The target is Small ubiquitin-related modifier 2-like, from Oleaceae.

Target sequence: MAVNSNGKRPLEMPIDHPKIKLCIKTQDGDEVYYRVRRDRKIHSLLMAYCKEKNFEYEVMRFVYDGRRLDVKKTPDEIGMEDEDSIDAFTHGSGGGYLTMTLG

Starting nanobody (numbered sequentially along the chain): QVQLQESGGGLVQAGGSLRLSCKASGIAFSDYLTTWYRQAPGKERELVALILSDGSEGTVDSVKGRFTISRDNVQNTVYLEMNNLKPEDTAVYYCNAGRLDSTEEYWGQGTQVTVSS

Structure prediction before any mutation:
């Protein structure tokens, strides 16, 4: 029988939530690896990433599985799995503009 | 007055282990993003590991699988457990605590880690 499974015992004791491994990949090829709470909104991770990379959060776009991330959702709500990656981009046309102008 | 104090550095042989501690007064680490940085002679300071207020943590590729960051909220201390140390890990290691929603941040004075071959 389950070790601590009686429904009449204090099941309200805190339980550590499993974490998943995620990678955030920057446009320049850098990668940062995280073990994140599956039950916390992804927004905090993205903010920490931006702070450590000295990126302005408001100008960033984060993409998962080809779609823009909904930052208000948790990894579980998004359907993320262990070893998944998030692509981080700067909004705007910087690279394309320079290529066109300089050839 | 906020203070961060690192400890646990020292001289260790390659392949060895150390545990660094960063103890805070004046703030509760559970409200902060806490980061370990390191700086080797002649190099720029670099990120090593971080832990968010919610307990999520991250490490850079060069230390993945060897270093583990953790936090003890009762002792108000953040740890960096360093295993399988290599000479390239030689550096002064710094603890930083900051907030995600402001420029508020604090630094420790650093602790030297020296890994001999």
């Amino acid at each position: 029988m389950a070790v601590n499974s009686n429904g009449k015992r204090p099941l309200e004791m805190p339980i550590d939530h499993p974490k998943i491994k995620l990678c955030i990949k920057t446009q320049d090829g850098d990668e940062v690896y995280y073990r994140v709470r599956r039950d916390r909104k992804i927004h905090s991770l993205l903010m920490a990433y931006c702070k450590e990379k000295n990126f302005e959060y408001e100008v960033m776009r984060f993409v998962y599985d080809g779609r823009r991330l909904d930052v208000k959702k948790t990894p579980d709500e998004i359907g993320m799995e262990d070893e998944d990656s998030i692509d981080a981009f700067t909004h705007g046309s910087g690279g394309g503009y320079l290529t066109m102008t300089l050839g | 007055q906020v203070q961060l104090q690192e400890s646990g550095g020292g001289l260790v042989q390659a392949g060895g282990s150390l545990r660094l501690s960063c103890k805070a007064s004046g703030i509760a680490f559970s409200d902060y993003l806490t980061t370990w940085y390191r700086q080797a002679p002649g190099k720029e300071r670099e990120l090593v590991a971080l832990i968010l207020s919610d307990g999520s943590e991250g490490t850079v590729d060069s230390v993945k699988g060897r270093f583990t960051i953790s936090r003890d909220n009762v002792q108000n201390t953040v740890y960096l457990e360093m295993n399988n140390l290599k000479p390239e890990d030689t550096a002064v290691y710094y603890c930083n605590a900051g907030r995600l929603d402001s420029t508020e941040e604090y630094w420790g004075q650093g602790t030297q880690v020296t890994v001999s071959s």

All structures and outcomes here come from computation, not from measured binding.

## Round 1: Glu57Tyr

Glu57Tyr, in the binder's CDR2, was predicted to weaken binding. The glutamate had formed salt bridges with the target's Lys19 and Arg35. Tyrosine packed against both and kept the backbone hydrogen bond to Arg35, but binder Gly55 lost its backbone bond to Lys19. Here, packing apparently did not repay the lost polar contacts.

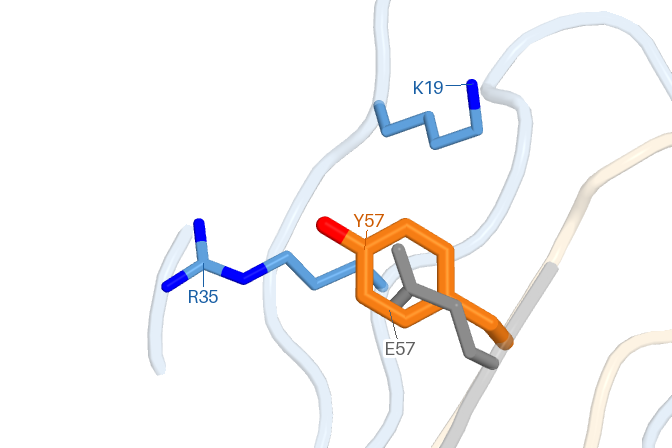
Glu57Tyr beside Lys19 and Arg35, with the old side chain gray, the new one orange and target residues blue. Here and below, any dashes link polar atoms that lie close in one sampled model; the discussion ignores those that don't recur across predictions.

## Round 2: Arg99Leu and Glu105Tyr

With Arg99Leu and Glu105Tyr together in CDR3, computed binding went down sharply. Both original residues had only grazed the target's Lys51. Leu99 now made a backbone hydrogen bond to it and Tyr105 packed against it, so the contacts do not explain the drop.

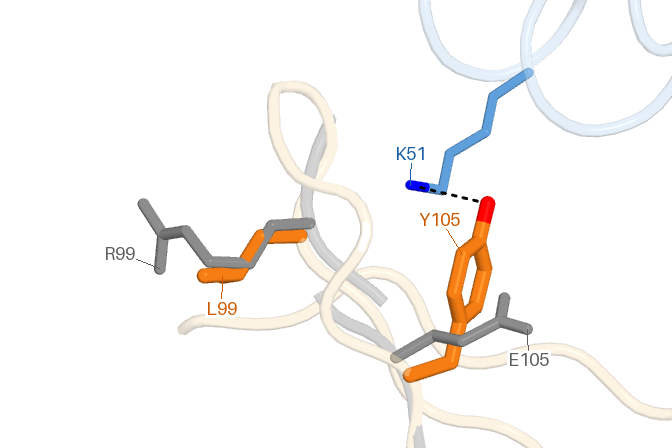
Arg99Leu and Glu105Tyr near target Lys51.

## Round 3: Thr59Trp

Thr59Trp, in CDR2, was predicted to stabilize the complex. Threonine had offered just a backbone hydrogen bond to the target's Tyr33. Tryptophan kept it and lay against Lys21, Tyr33, Tyr34 and Arg35. A broad ring suits aromatic neighbors and the long stems of basic side chains, which probably outweighed binder Leu50 losing contact with Tyr34. This became the current lead.

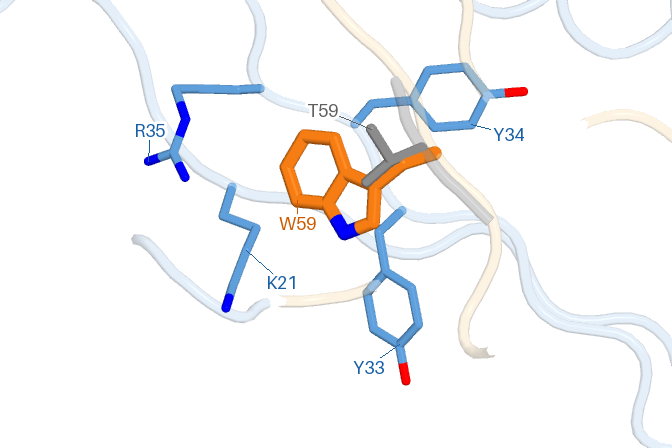
Thr59Trp with target Lys21, Tyr33, Tyr34 and Arg35.

## Round 4: Glu57Tyr and Ser102Asp

Glu57Tyr returned alongside Ser102Asp in CDR3, and the modelled interaction got stronger. Ser102 had hardly reached the target's Lys51, whereas aspartate formed a salt bridge with it. Tyr57 made the same contacts as in round 1, again at the cost of Gly55's bond, and binder Leu50 regained target Tyr34.

The new charge pair may have helped. However, Glu57 had only its Lys19 salt bridge left in the current lead, so replacing it may also have cost less. Neither edit can take sole credit, and both were carried forward.

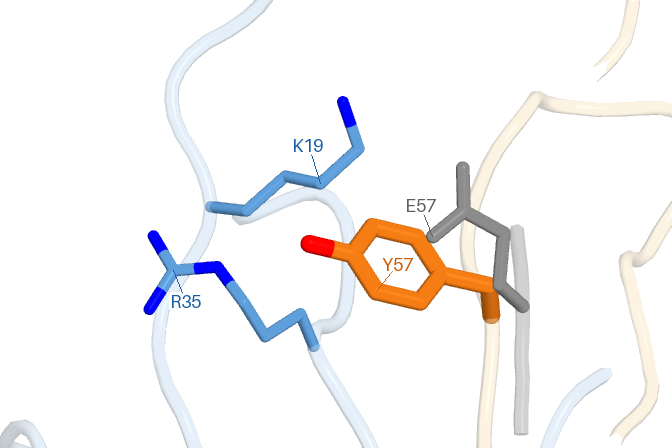
Glu57Tyr with target Lys19 and Arg35.

## Round 5: Trp59Tyr

Trp59Tyr was computed to be strongly unfavorable. Tyrosine retained the backbone bond and packing with the target's Tyr33 but gave up Tyr34 and Arg35, and binder Leu50 also slipped off Tyr34. A single ring seems too small to span this patch.

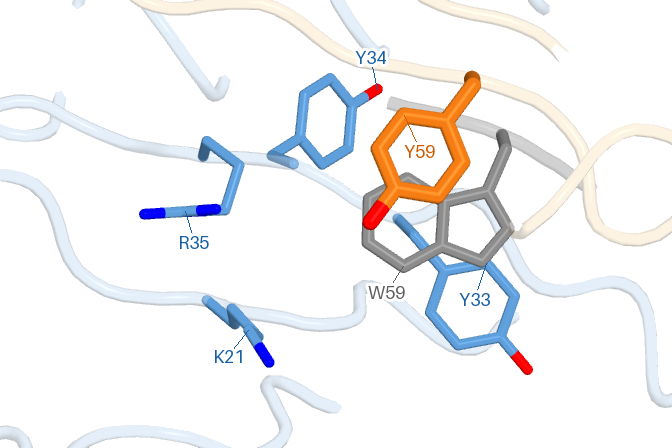
Trp59Tyr with target Lys21, Tyr33, Tyr34 and Arg35.

## Round 6: Leu52Ile

The modelled interaction got weaker with Leu52Ile in CDR2. Leucine had rested on Ser44 and Ala48 of the target's helix, while isoleucine touched Leu45 and Ala48. The two are equally large and similarly hydrophobic, so branching closer to the backbone probably fitted the helix less well.

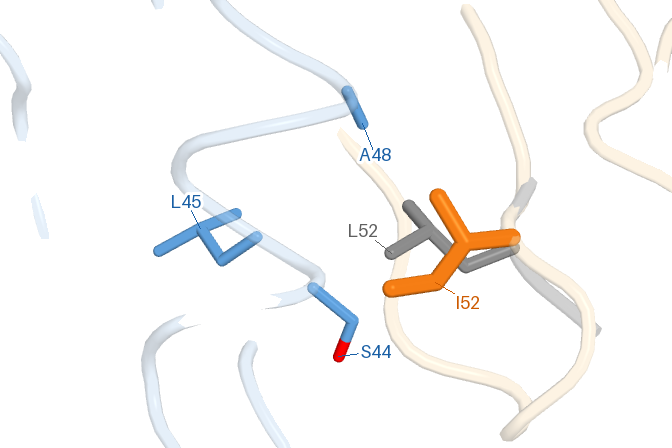
Leu52Ile against target Ser44, Leu45 and Ala48.

## Round 7: Ser56Phe

Ser56Phe, in CDR2, was predicted to destabilize the complex severely. Serine had nestled against the target's Val36 and hydrogen-bonded to the backbone of Arg37. The variant could not be placed reliably, but phenylalanine lacks the hydroxyl for that bond and likely needs more room than the site offers.

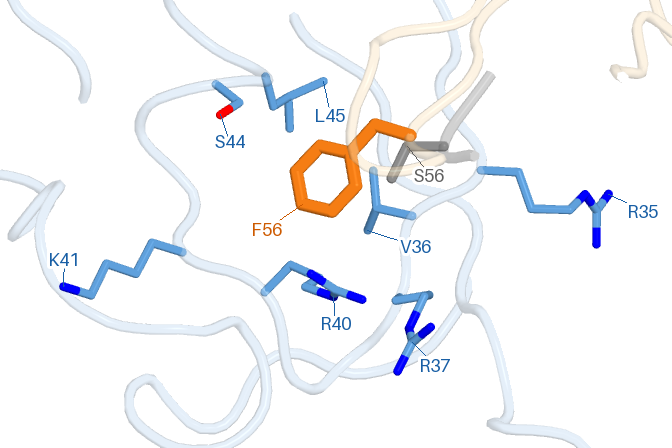
Ser56Phe amid target Arg35, Val36, Arg37, Arg40, Lys41, Ser44 and Leu45.

## Round 8: Gly55Ser

Gly55Ser, in CDR2, left computed binding essentially unchanged. Glycine had been only just in contact with the target's Lys19, and serine added a hydrogen bond to it. Such a bond to a flexible lysine may be worth little more than the bonds to water it replaces. The current lead kept glycine.

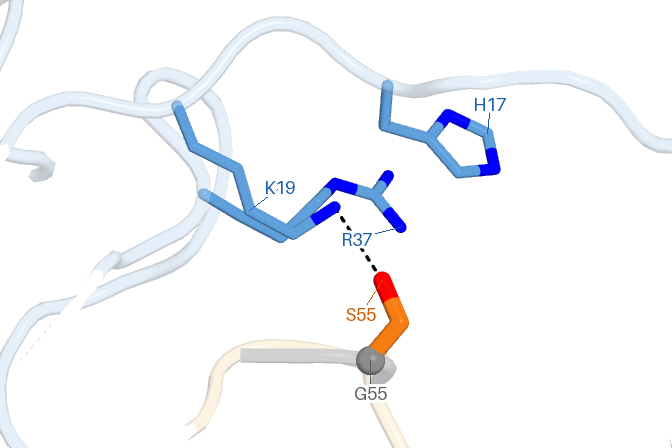
Gly55Ser near target His17, Lys19 and Arg37.

## Round 9: Asp54Leu

Computed binding fell steeply with Asp54Leu in CDR2. Aspartate had made a backbone hydrogen bond with the target's Arg37 and packed against Arg40. No trustworthy arrangement emerged for the variant. An acidic residue plausibly suits these arginines better than a greasy one, and aspartate may also help shape the binder's turn.

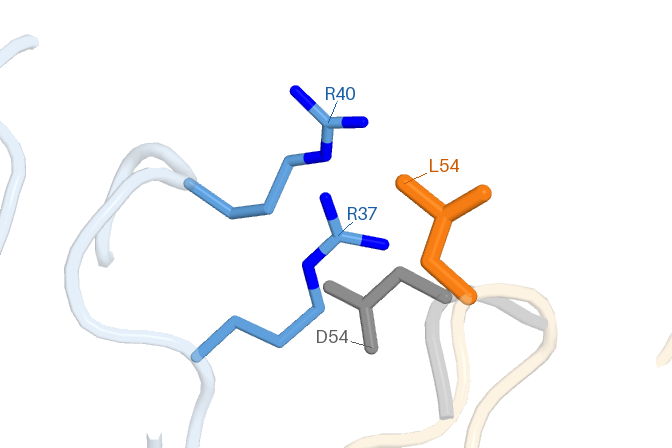
Asp54Leu beside target Arg37 and Arg40.

## Round 10: Leu33Val

Leu33Val, in CDR1, was computed to be unfavorable. Leucine had packed on Ala48 and Lys51 in the target's helix, but the shorter valine merely brushed Glu52. Binder Leu52 also lost target Ser44, and binder Tyr57 lost its packing on Lys19. Leucine's reach may help seat the wider interface.

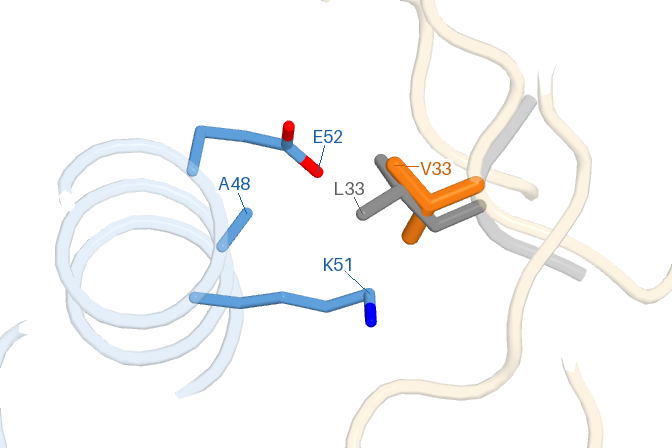
Leu33Val facing target Ala48, Lys51 and Glu52.

## Round 11: Trp59Leu

Trp59Leu was predicted to weaken binding greatly. Leucine scarcely met the target's Tyr33, losing tryptophan's packing and even the backbone bond. Binder Asp61 lost its hydrogen bond to Tyr33, though it also moved away from the like-charged target Glu31. Together with threonine and tyrosine, this suggests that position 59 needs a large, flat surface.

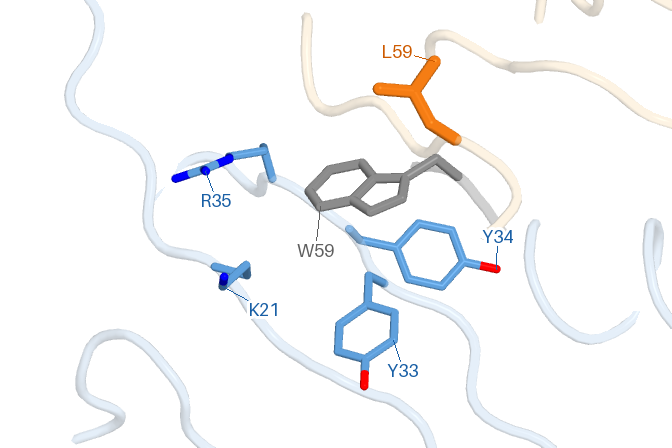
Trp59Leu with target Lys21, Tyr33, Tyr34 and Arg35.

## Round 12: Ser56Trp and Leu100Trp

Combining Ser56Trp with Leu100Trp in CDR3 made the modelled interaction much weaker. Ser56 had sat against the target's Val36 and Arg37, and Leu100 against Ser44, Met47 and Ala48. The variant's position on the target was uncertain. Crowding at 56 would fit round 7, but the effect of Trp100 cannot be separated out.

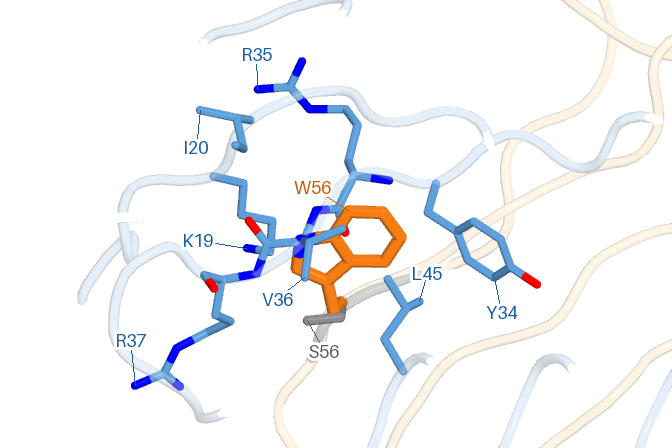
Ser56Trp, with the variant laid onto the earlier design's pose, among target Lys19, Ile20, Tyr34, Arg35, Val36, Arg37 and Leu45.

## Round 13: Thr35Ile and Tyr57Phe

Thr35Ile in CDR1, paired with Tyr57Phe, was computed to be highly unfavorable. Thr35 had hydrogen-bonded to the target's Glu52, and Tyr57 had lain along Lys19 and Arg35. Each edit removed a hydroxyl, and isoleucine could leave Glu52 beside a nonpolar group. Without a dependable model of the complex, either edit could be responsible.

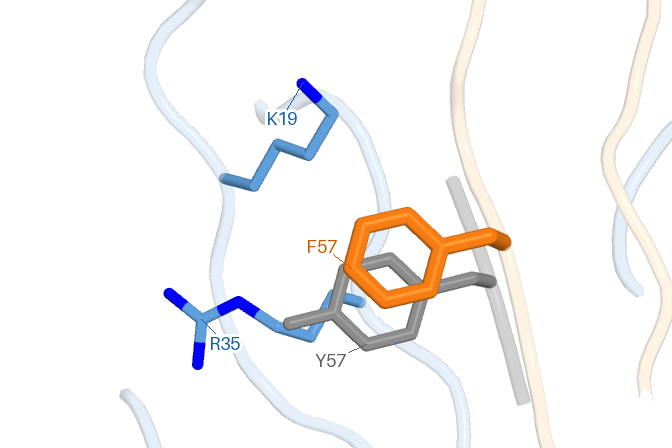
Tyr57Phe next to target Lys19 and Arg35.

## Round 14: Thr35Glu

Thr35Glu sent computed binding far down. Threonine's hydrogen bond to the target's Glu52 gave way to two negative charges close together, and binder Leu50 lost its packing on Glu52. Repulsion is the likely cause, perhaps worsened by the longer side chain.

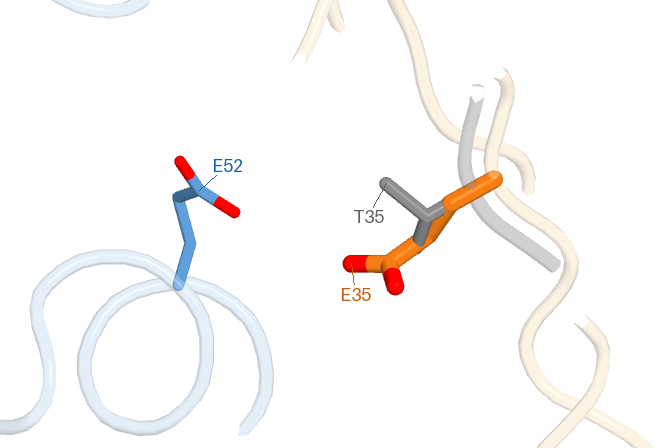
Thr35Glu beside target Glu52.

## Round 15: Leu52Ser and Leu100Phe

Leu52Ser with Leu100Phe was predicted to destabilize the complex heavily. Both leucines had covered the target's Ser44 and Ala48, with Leu100 also reaching Met47. The variant gave no convincing binding geometry. Serine may have left a gap, or phenylalanine may have crowded the helix, but the pair cannot distinguish these explanations.

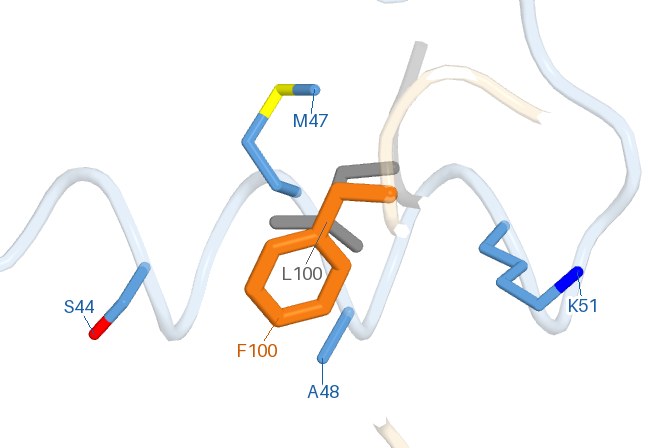
Leu100Phe against target Ser44, Met47, Ala48 and Lys51.

## Round 16: Leu50Met

Leu50Met, in CDR2, was predicted to strengthen binding. Methionine packed on the target's Tyr34 and Glu52 just as leucine had, while binder Tyr37 lost its hydrogen bond to Glu52. The contacts alone do not account for the gain, although a flexible, unbranched chain may fit more comfortably between strand and helix. The edit was kept.

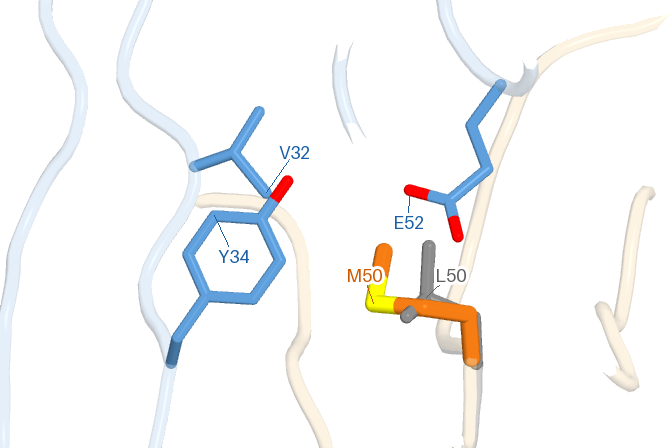
Leu50Met among target Val32, Tyr34 and Glu52.

## The final design

The best design overall carried Leu50Met, Glu57Tyr, Thr59Trp and Ser102Asp. Its computed binding was far stronger than that of the start, and its interface was modelled with confidence.

Final sequence: QVQLQESGGGLVQAGGSLRLSCKASGIAFSDYLTTWYRQAPGKERELVAMILSDGSYGWVDSVKGRFTISRDNVQNTVYLEMNNLKPEDTAVYYCNAGRLDDTEEYWGQGTQVTVSS

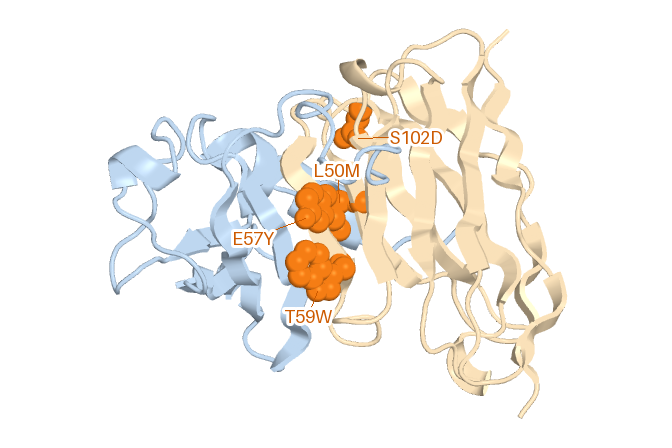
The final complex, with the target pale blue, the binder pale orange and side chains that differ from the start as orange spheres.

## What this target wants

Along the target's Tyr33 to Arg37 strand, the predictions favor a CDR2 held by backbone hydrogen bonds from positions 54, 57 and 59. Tryptophan at 59 was preferred over every smaller residue tried, and methionine over leucine at 50. They also favor a small, polar Ser56 and an acidic Asp54 near the target's arginines.

On the target's helix, they favor leucines at binder positions 33 and 52. Leu100 also packs there, though it was never changed alone. Asp102, paired with target Lys51, and Tyr57 are supported only as a combination on a binder already carrying Trp59.

The predictions argue against bulk at 56, leucine at 54, valine at 33, isoleucine at 52 and a negative charge at 35, facing target Glu52. Extra contacts alone were not enough, as the edits at 55, 99 and 105 showed.